The target is an N-acetyltransferase domain-containing protein from Eubacteriales.

Target sequence: MQENLYEINSISYQIRIVKECDLDSLLLVKSDASIHADRFQQQNNGKAVYFGAFINNCAVGYVLLSLDNKEDVMPYTNQEKCADMIDLLVIEPLRNYGIGTRLSLVCEKYCKEAAIPYLGLDVNPTDNSAAKRLYERLGYHAVGELHLDGVYEYTDEQGNQGKYEDCCIDMIKRV

Starting minibinder sequence: RRRDRRDRRRSALERELEAEVEEAYEKLMEALRRNRKRRADGDDDDDDDADEYLFAIIAQYLSAMLQLIRILRERREE

Modelled complex:
């Protein structure tokens, strides 16, 4: 029984906890070394578990499972602990092959084994409605109100400034 | 000069890796396109050779990209 080895369309990949030697490889998924170093430090401090999906030790996806309580959802969990899935990402060529789903299921399994009753995430229901529907099929449900998750400024090709507001809804599941 | 020859060799290596990455990316995208078409057509025949080829192309692309990332990071740190 190989708990960490998975296949999609005959592509073999592994999901496992990120090690220090994996940090360069994570740049294949998101080219921000400081974020990966910070997340690895959170893991070393017992605050999170950083899961990666790997093909021959090359990262193709990841998710940060934060073990700090997801405070915004406490009214909806009867004050029971809720872990948080943060920044689940898979490289574009391998999207829609179920790797992201498998990453979330590994997080659920970890929560069960650690006796953490709830698992949650944030999703932008307008800009990422497909992800919201997928999580609903996986047993998550939306709670609370839309909230502003971030405001991002950008400059277009003509030099005009603009703003993007990332409005999200919390979703939770009893695992 | 030795420094100039080393710089030329390093630049040539970077160019070779960039070309390797570009070639591997093109092969990867074609392999993924063929795989999606195979699924869409309902052809679920056991095709171990096609699966092995797809895996090999993905692995080749990822390895080339990782090597390039490491070289570029080393340049920045120096």
């Amino acid at each position: 029984m190989q708990e960490n080895l998975y296949e999609i369309n005959s592509i073999s990949y592994q999901i496992r906890i990120v090690k220090e030697c994996d940090l360069d490889s994570l740049l294949l998924v998101k080219s921000d070394a400081s974020i990966h170093a910070d997340r690895f430090q959170q893991q070393n401090n017992g605050k999170a578990v950083y899961f990666g999906a790997f093909i021959n030790n090359c990262a193709v996806g990841y998710v940060l499972l934060s073990l700090d309580n997801k405070e915004d959802v406490m009214p909806y969990t009867n004050q029971e602990k809720c872990a948080d899935m943060i920044d689940l990402l898979v490289i574009e060529p391998l999207r829609n092959y179920g790797i992201g789903t498998r990453l979330s299921l590994v997080c659920e399994k970890y929560c069960k084994e650690a006796a953490i009753p709830y698992l949650g995430l944030d999703v932008n229901p307008t800009d990422n409605s497909a992800a919201k529907r997928l999580y609903e099929r996986l047993g998550y449900h939306a709670v609370g109100e839309l909230h502003l998750d971030g405001v991002y400024e950008y400059t277009d090709e003509q030099g005009n400034q603009g703003k993007y507001e990332d409005c999200c809804i919390d979703m939770i599941k009893r695992v | 000069r030795r420094r100039d020859r080393r710089d030329r060799r390093r630049s040539a290596l970077e160019r070779e890796l960039e070309a390797e990455v570009e070639e591997a990316y093109e092969k990867l995208m074609e392999a993924l396109r063929r795989n999606r078409k195979r699924r869409a057509d309902g052809d679920d025949d056991d095709d171990d050779d096609a699966d092995e080829y797809l895996f090999a192309i993905i692995a080749q692309y990822l390895s080339a990209m990782l090597q390039l990332i490491r070289i570029l990071r080393e340049r920045r740190e120096e």

All structures and effects on binding described here are a computational model's estimates, presumably reasonable, and none has been measured.

The first step makes the replacement L54V in the binder's second helix, where the leucine has no lasting contact with the target. According to the structural model, L54V decreases binding, so the starting design remains the current lead. The variant cannot be placed on the target with confidence, and the contacts do not explain why.

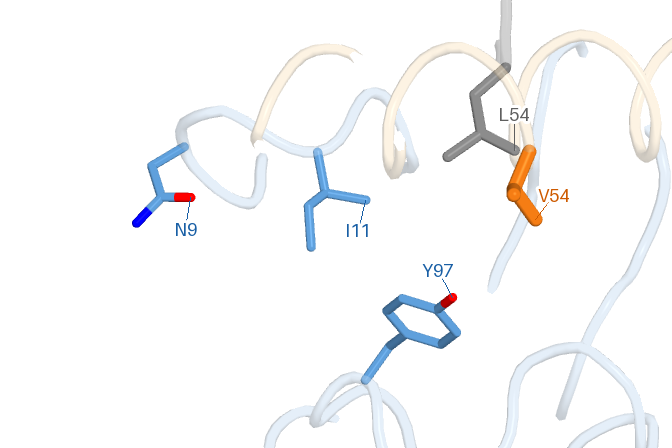
Binder replacement L54V near target N9, I11 and Y97, with the old side chain in gray, the new one in orange and target residues in blue. Here and below, any dashes link polar atoms that lie close in one sampled model; the text goes by what most predictions agree on, which may be fewer bonds.

The second step, D51N/F55Q/I69L, alters the same helix. D51 only grazes target N9 and S10, F55 rests against target I11 and I55, and I69 lies on target L27 and L28. The predicted effect is strongly favorable for binding, and all three replacements are carried forward. N51 now hydrogen-bonds to target S10, Q55 lies against target S12 and bonds to its backbone, and L69 keeps the isoleucine's partners. In the binder's first helix, Y25 gains a hydrogen bond to target E92 and contact with P93, while L32 reaches target L94. Neutral amides plausibly suit the polar groups of the two target serines, although no single replacement can be credited.

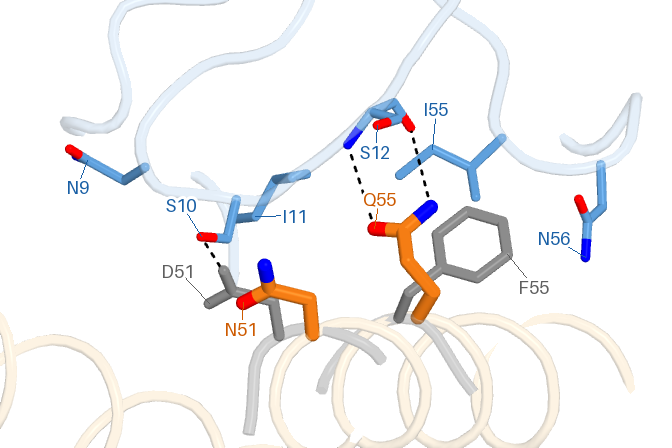
Binder replacements F55Q and D51N, with target N9, S10, I11, S12, I55 and N56.

Next comes N35Q/R39Q/M65F. In the first helix, N35 hydrogen-bonds to the backbone of target N9 and R39 leans on that same residue; in the second, M65 touches target L28. Relative to the current lead, predicted binding deteriorates sharply, and the variant is dropped. Yet Q35 retains the backbone bond, Q39 forms its own hydrogen bond to target N9, and F65 still meets target L28. These contacts do not account for the loss.

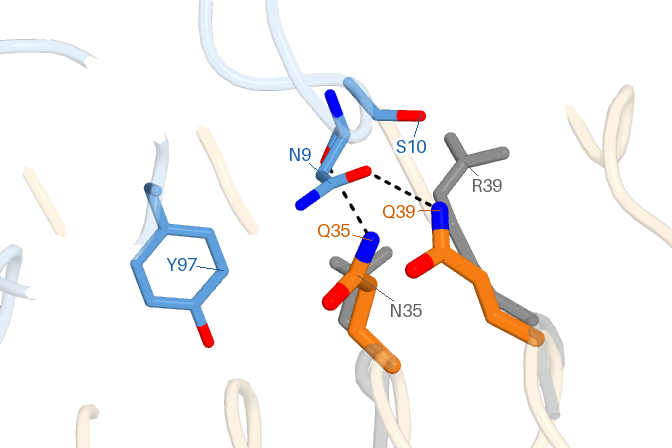
Binder replacements N35Q and R39Q, with target N9, S10 and Y97.

The fourth step, Y25M/R36A/R39M, is confined to the first helix. Y25 bonds to target E92 and covers P93, R36 both touches and hydrogen-bonds to target Y97, and R39 contacts target N9. In the model, this combination decreases binding, and it is not kept. M25 and M39 preserve the packing against target P93 and N9, but the bond to E92 disappears and A36 no longer holds Y97. Losing these polar interactions is a likely cause, though their separate costs are unknown.

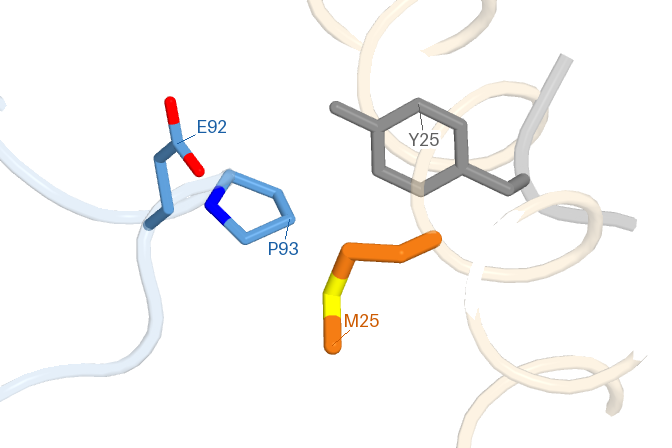
Binder replacement Y25M, with target E92 and P93.

R70Y then replaces an arginine near the end of the second helix that forms a salt bridge with target D24. The computed effect is strongly unfavorable, and the arginine stays. Y70 hardly reaches the aspartate, and binder L66 loses contact with target S25. A neutral ring cannot reproduce the charge pairing, which suggests that this acidic site calls for a positive partner.

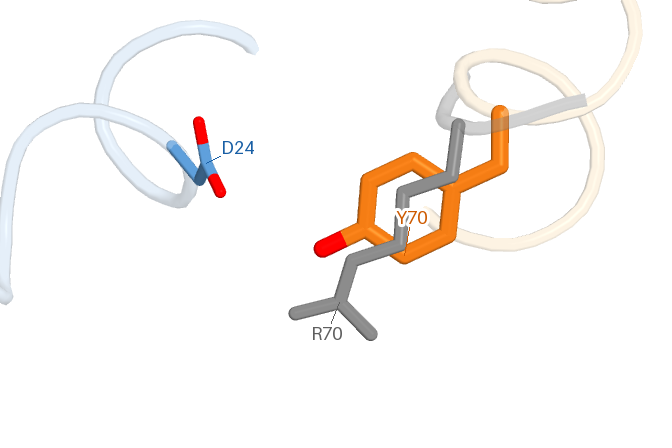
Binder replacement R70Y, with target D24.

The sixth step, R39H, changes only the first-helix arginine that leans on target N9. Compared with the current lead, predicted binding improves, and H39 is adopted. The histidine keeps the contact and adds a hydrogen bond to the backbone of target N9. Elsewhere, binder L54 comes to rest on target I11, while Q55 lets go of target S12. A compact ring able to hydrogen-bond may fit this loop better than a long, flexible arginine.

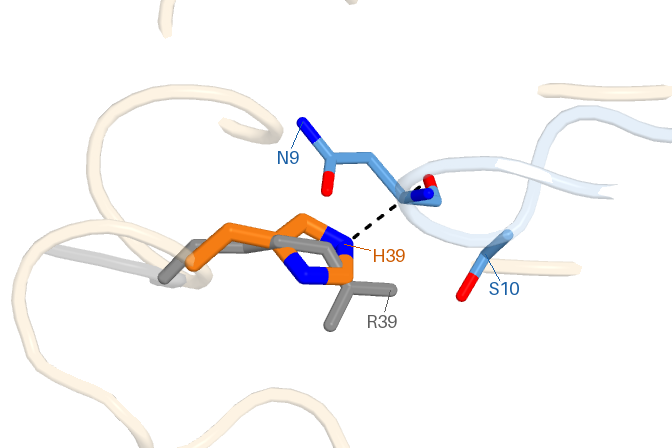
Binder replacement R39H, with target N9 and S10.

L54V/L62A/L69N exchanges three leucines of the second helix. L54 touches target I11, L62 sits against target I55, C58 and V60, and L69 covers target L27 and L28. According to the model, the combination greatly decreases binding, and the leucines are retained. No reliable binding arrangement emerges, so new contacts cannot be assigned. Alanine would leave one hydrophobic patch largely uncovered and asparagine would set a polar group against another, but their effects cannot be separated from each other or from L54V.

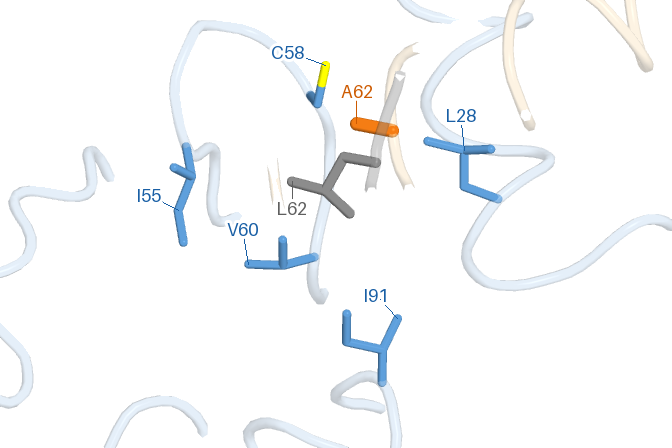
Binder replacement L62A, with target L28, I55, C58, V60 and I91.

The eighth step, M29Q, concerns a first-helix methionine lying on target P93. Its predicted effect is unfavorable, and M29 remains. The glutamine only skims target E92 and P93; binder Q55 recovers its backbone bond to target S12, but L54 leaves target I11. The nonpolar proline ring probably favors methionine over an amide of similar length.

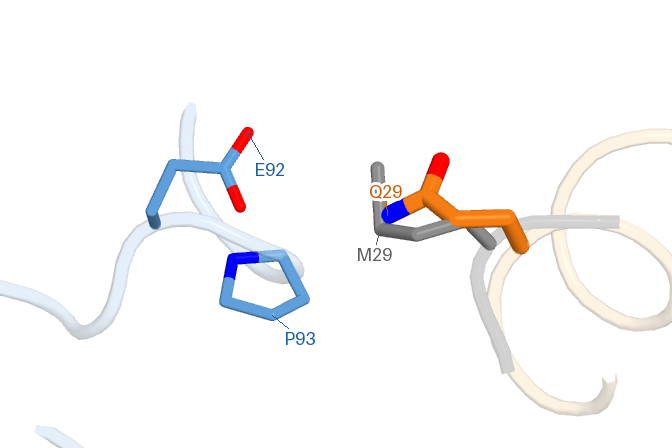
Binder replacement M29Q, with target E92 and P93.

L69W enlarges the second-helix leucine that covers target L27 and L28. Relative to the current lead, modelled binding deteriorates, and the replacement is set aside. The tryptophan touches target L27 and S31 but no longer L28. It may be too bulky to settle across the two target leucines, as both leucine and the original isoleucine can.

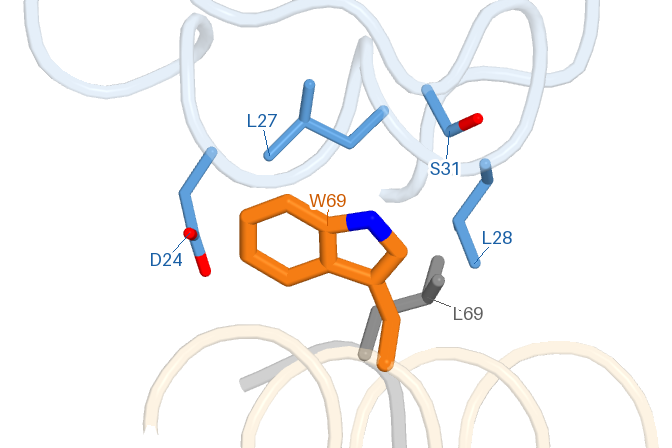
Binder replacement L69W, with target D24, L27, L28 and S31.

One helical turn away, M65Y replaces a methionine in contact with target L28. The computed effect is roughly neutral, and the current lead stands. Y65 meets the same leucine, and binder L66 gains contact with target D24. The position appears to have room for an aromatic ring without profiting from it. This hints, without establishing it, that M65F is not the main liability in the third step.

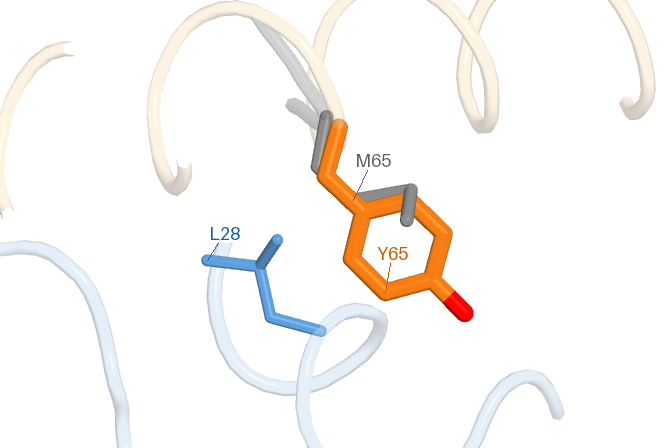
Binder replacement M65Y, with target L28.

The eleventh step is L28W/L54V/L66F. The binder's own L28, in the first helix, rests on target P93; in the second, L54 touches target I11 and L66 lies against target S25 and L28. The model indicates a large decrease in binding, and none of the three is kept. The variant has no dependable placement on the target. Two larger rings could crowd the interface, but L54V, already unfavorable alone in the starting design, may also contribute.

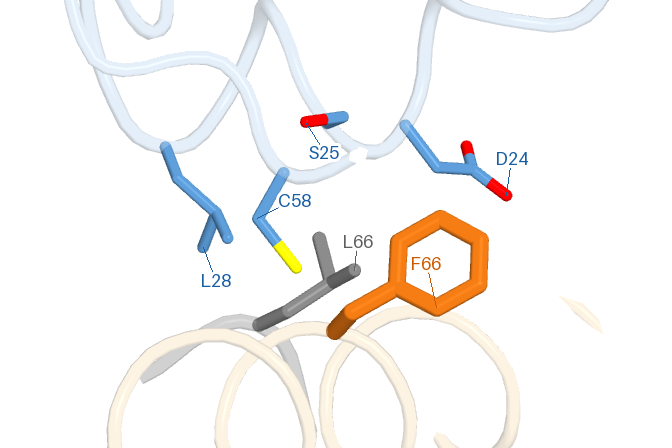
Binder replacement L66F, with target D24, S25, L28 and C58.

L32H alters a first-helix leucine that nestles against target P93, L94 and Y97 and bonds to Y97 through its own backbone. The predicted effect is strongly unfavorable, so L32 stays. The histidine touches and hydrogen-bonds to target Y97 but gives up P93 and L94. In addition, binder M29 loses target P93 and binder R36 loses target Y97. New contacts from binder Y25 and I58 apparently do not compensate, and a polar ring seems a poor fit for the nonpolar face of this loop.

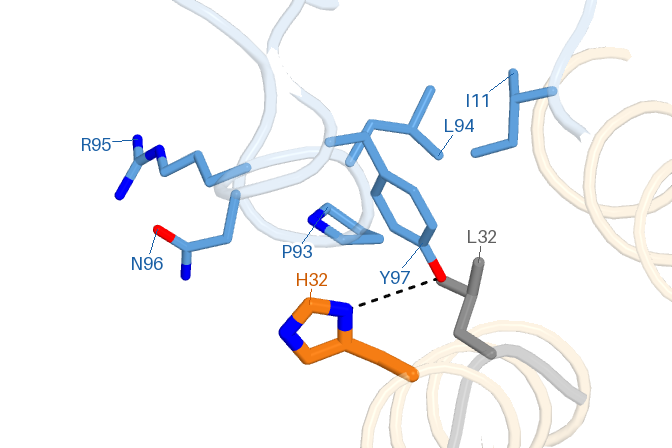
Binder replacement L32H, with target residues including I11, P93, L94 and Y97.

In L28R/R36K/L69I, the binder residues replaced are L28, on target P93; R36, hydrogen-bonded to target Y97; and L69, on target L27 and L28. Against the current lead, predicted binding deteriorates greatly, and the variant is discarded. The model cannot settle on a convincing complex. Placing a charge where leucine meets the target proline is the most drastic chemical change and a reasonable suspect, but the two conservative replacements cannot be excluded.

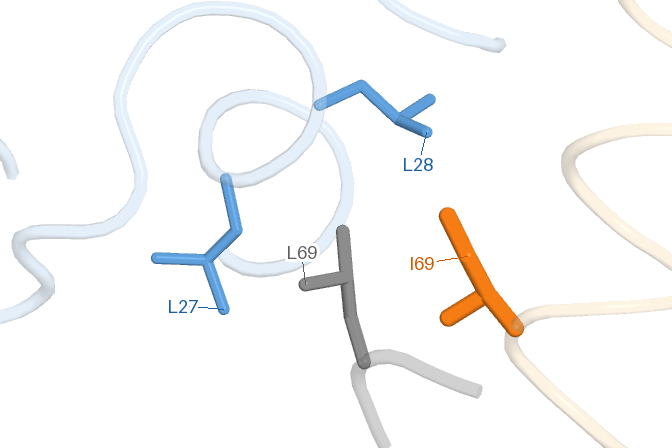
Binder replacement L69I, with the variant superimposed on the earlier design's pose beside target L27 and L28.

The fourteenth step, L68F, changes a second-helix residue with no sustained target contact. According to the model, it leaves binding essentially unaffected, and it is not adopted. The phenylalanine also stays clear of the target, although binder Q55 gains a hydrogen bond to the backbone of target S10. The position's location outside the interface probably explains its tolerance.

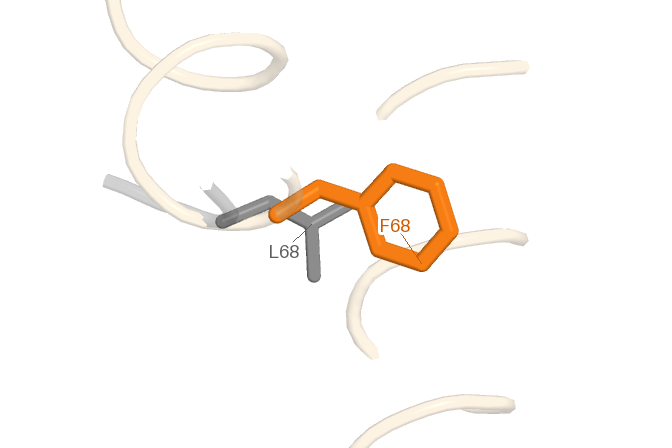
Binder replacement L68F, with no target residue near enough to be drawn.

R36D/L54V/A59I spans both helices. R36 lies against target Y97 and hydrogen-bonds to it, L54 touches target I11, and A59 just brushes target N56. The predicted effect is favorable, and this variant becomes the current lead. D36 preserves both interactions with target Y97, so a positive charge seems unnecessary there. V54 only grazes target S10, I59 settles against target I55 and N56, and binder Q55 regains its hold on target S12. The added packing at binder position 59 is a plausible source of the gain, but it is not tested alone. L54V, previously found only in unfavorable variants, is either tolerated in this setting or outweighed by its companions.

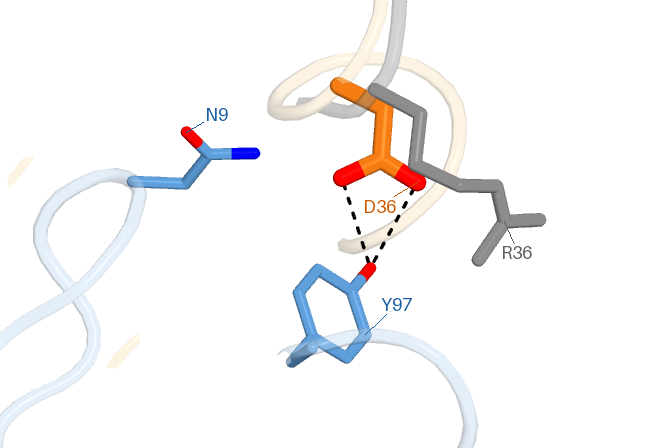
Binder replacement R36D, with target N9 and Y97.

S11T replaces a serine early in the binder's first helix that makes no regular contact with the target. Relative to the current lead, predicted binding is about unchanged, and the serine is kept. The threonine likewise finds no target partner, as expected of a small change away from the interface.

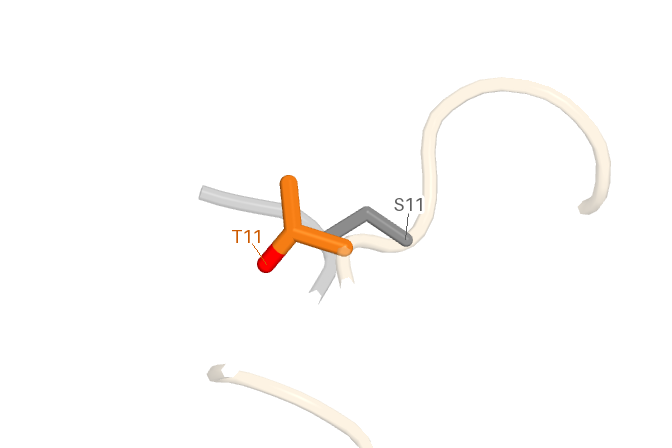
Binder replacement S11T, with no target residue close enough to appear.

The best design overall is that of the fifteenth step, which carries R36D/R39H/D51N/L54V/F55Q/A59I/I69L. Its predicted binding is far better than that of the starting design, and its interface is modelled with confidence.

Final sequence: RRRDRRDRRRSALERELEAEVEEAYEKLMEALRRNDKRHADGDDDDDDDANEYVQAIIIQYLSAMLQLLRILRERREE

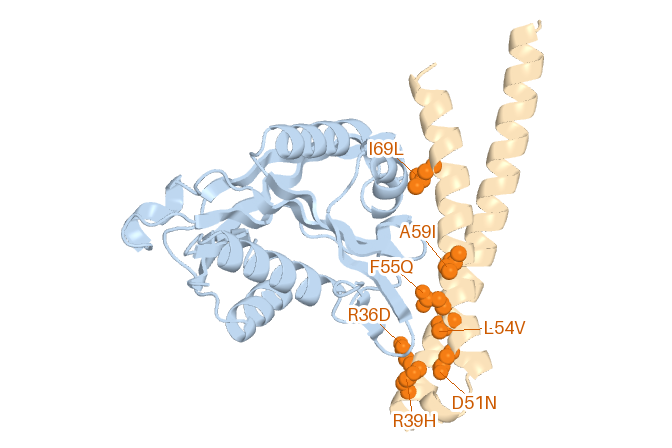
The whole final complex, with the target in pale blue, the binder in pale orange and the side chains that differ from the start as orange spheres.

The predictions favor a binder with two hydrophobic surfaces flanked by specific polar partners. On the second helix, I58, I59 and L62 gather around target I55, with L62 extending to target C58 and V60, while M65, L66 and L69 cover target L28 and its neighbors. Medium-sized nonpolar side chains suit these positions, and position 65 also accepts tyrosine. On the first helix, binder Y25, L28, M29 and L32 surround target P93, with the tyrosine also bonding to target E92.

Around these surfaces, the model favors hydrogen-bonding side chains: binder N35, H39, N51 and Q55 for target N9, S10 and S12, and aspartate or arginine at binder position 36 for target Y97. Binder R70 and R73 supply positive charge to target D24. The predictions argue against removing the charge at binder position 70, putting polar residues at 29 or 32, or introducing tryptophan at 69. Less certainly, because the evidence comes from combined replacements, they also discourage shrinking binder L62, enlarging L66, placing bulk or charge at position 28, or stripping the hydrogen-bonding groups from positions 25 and 36.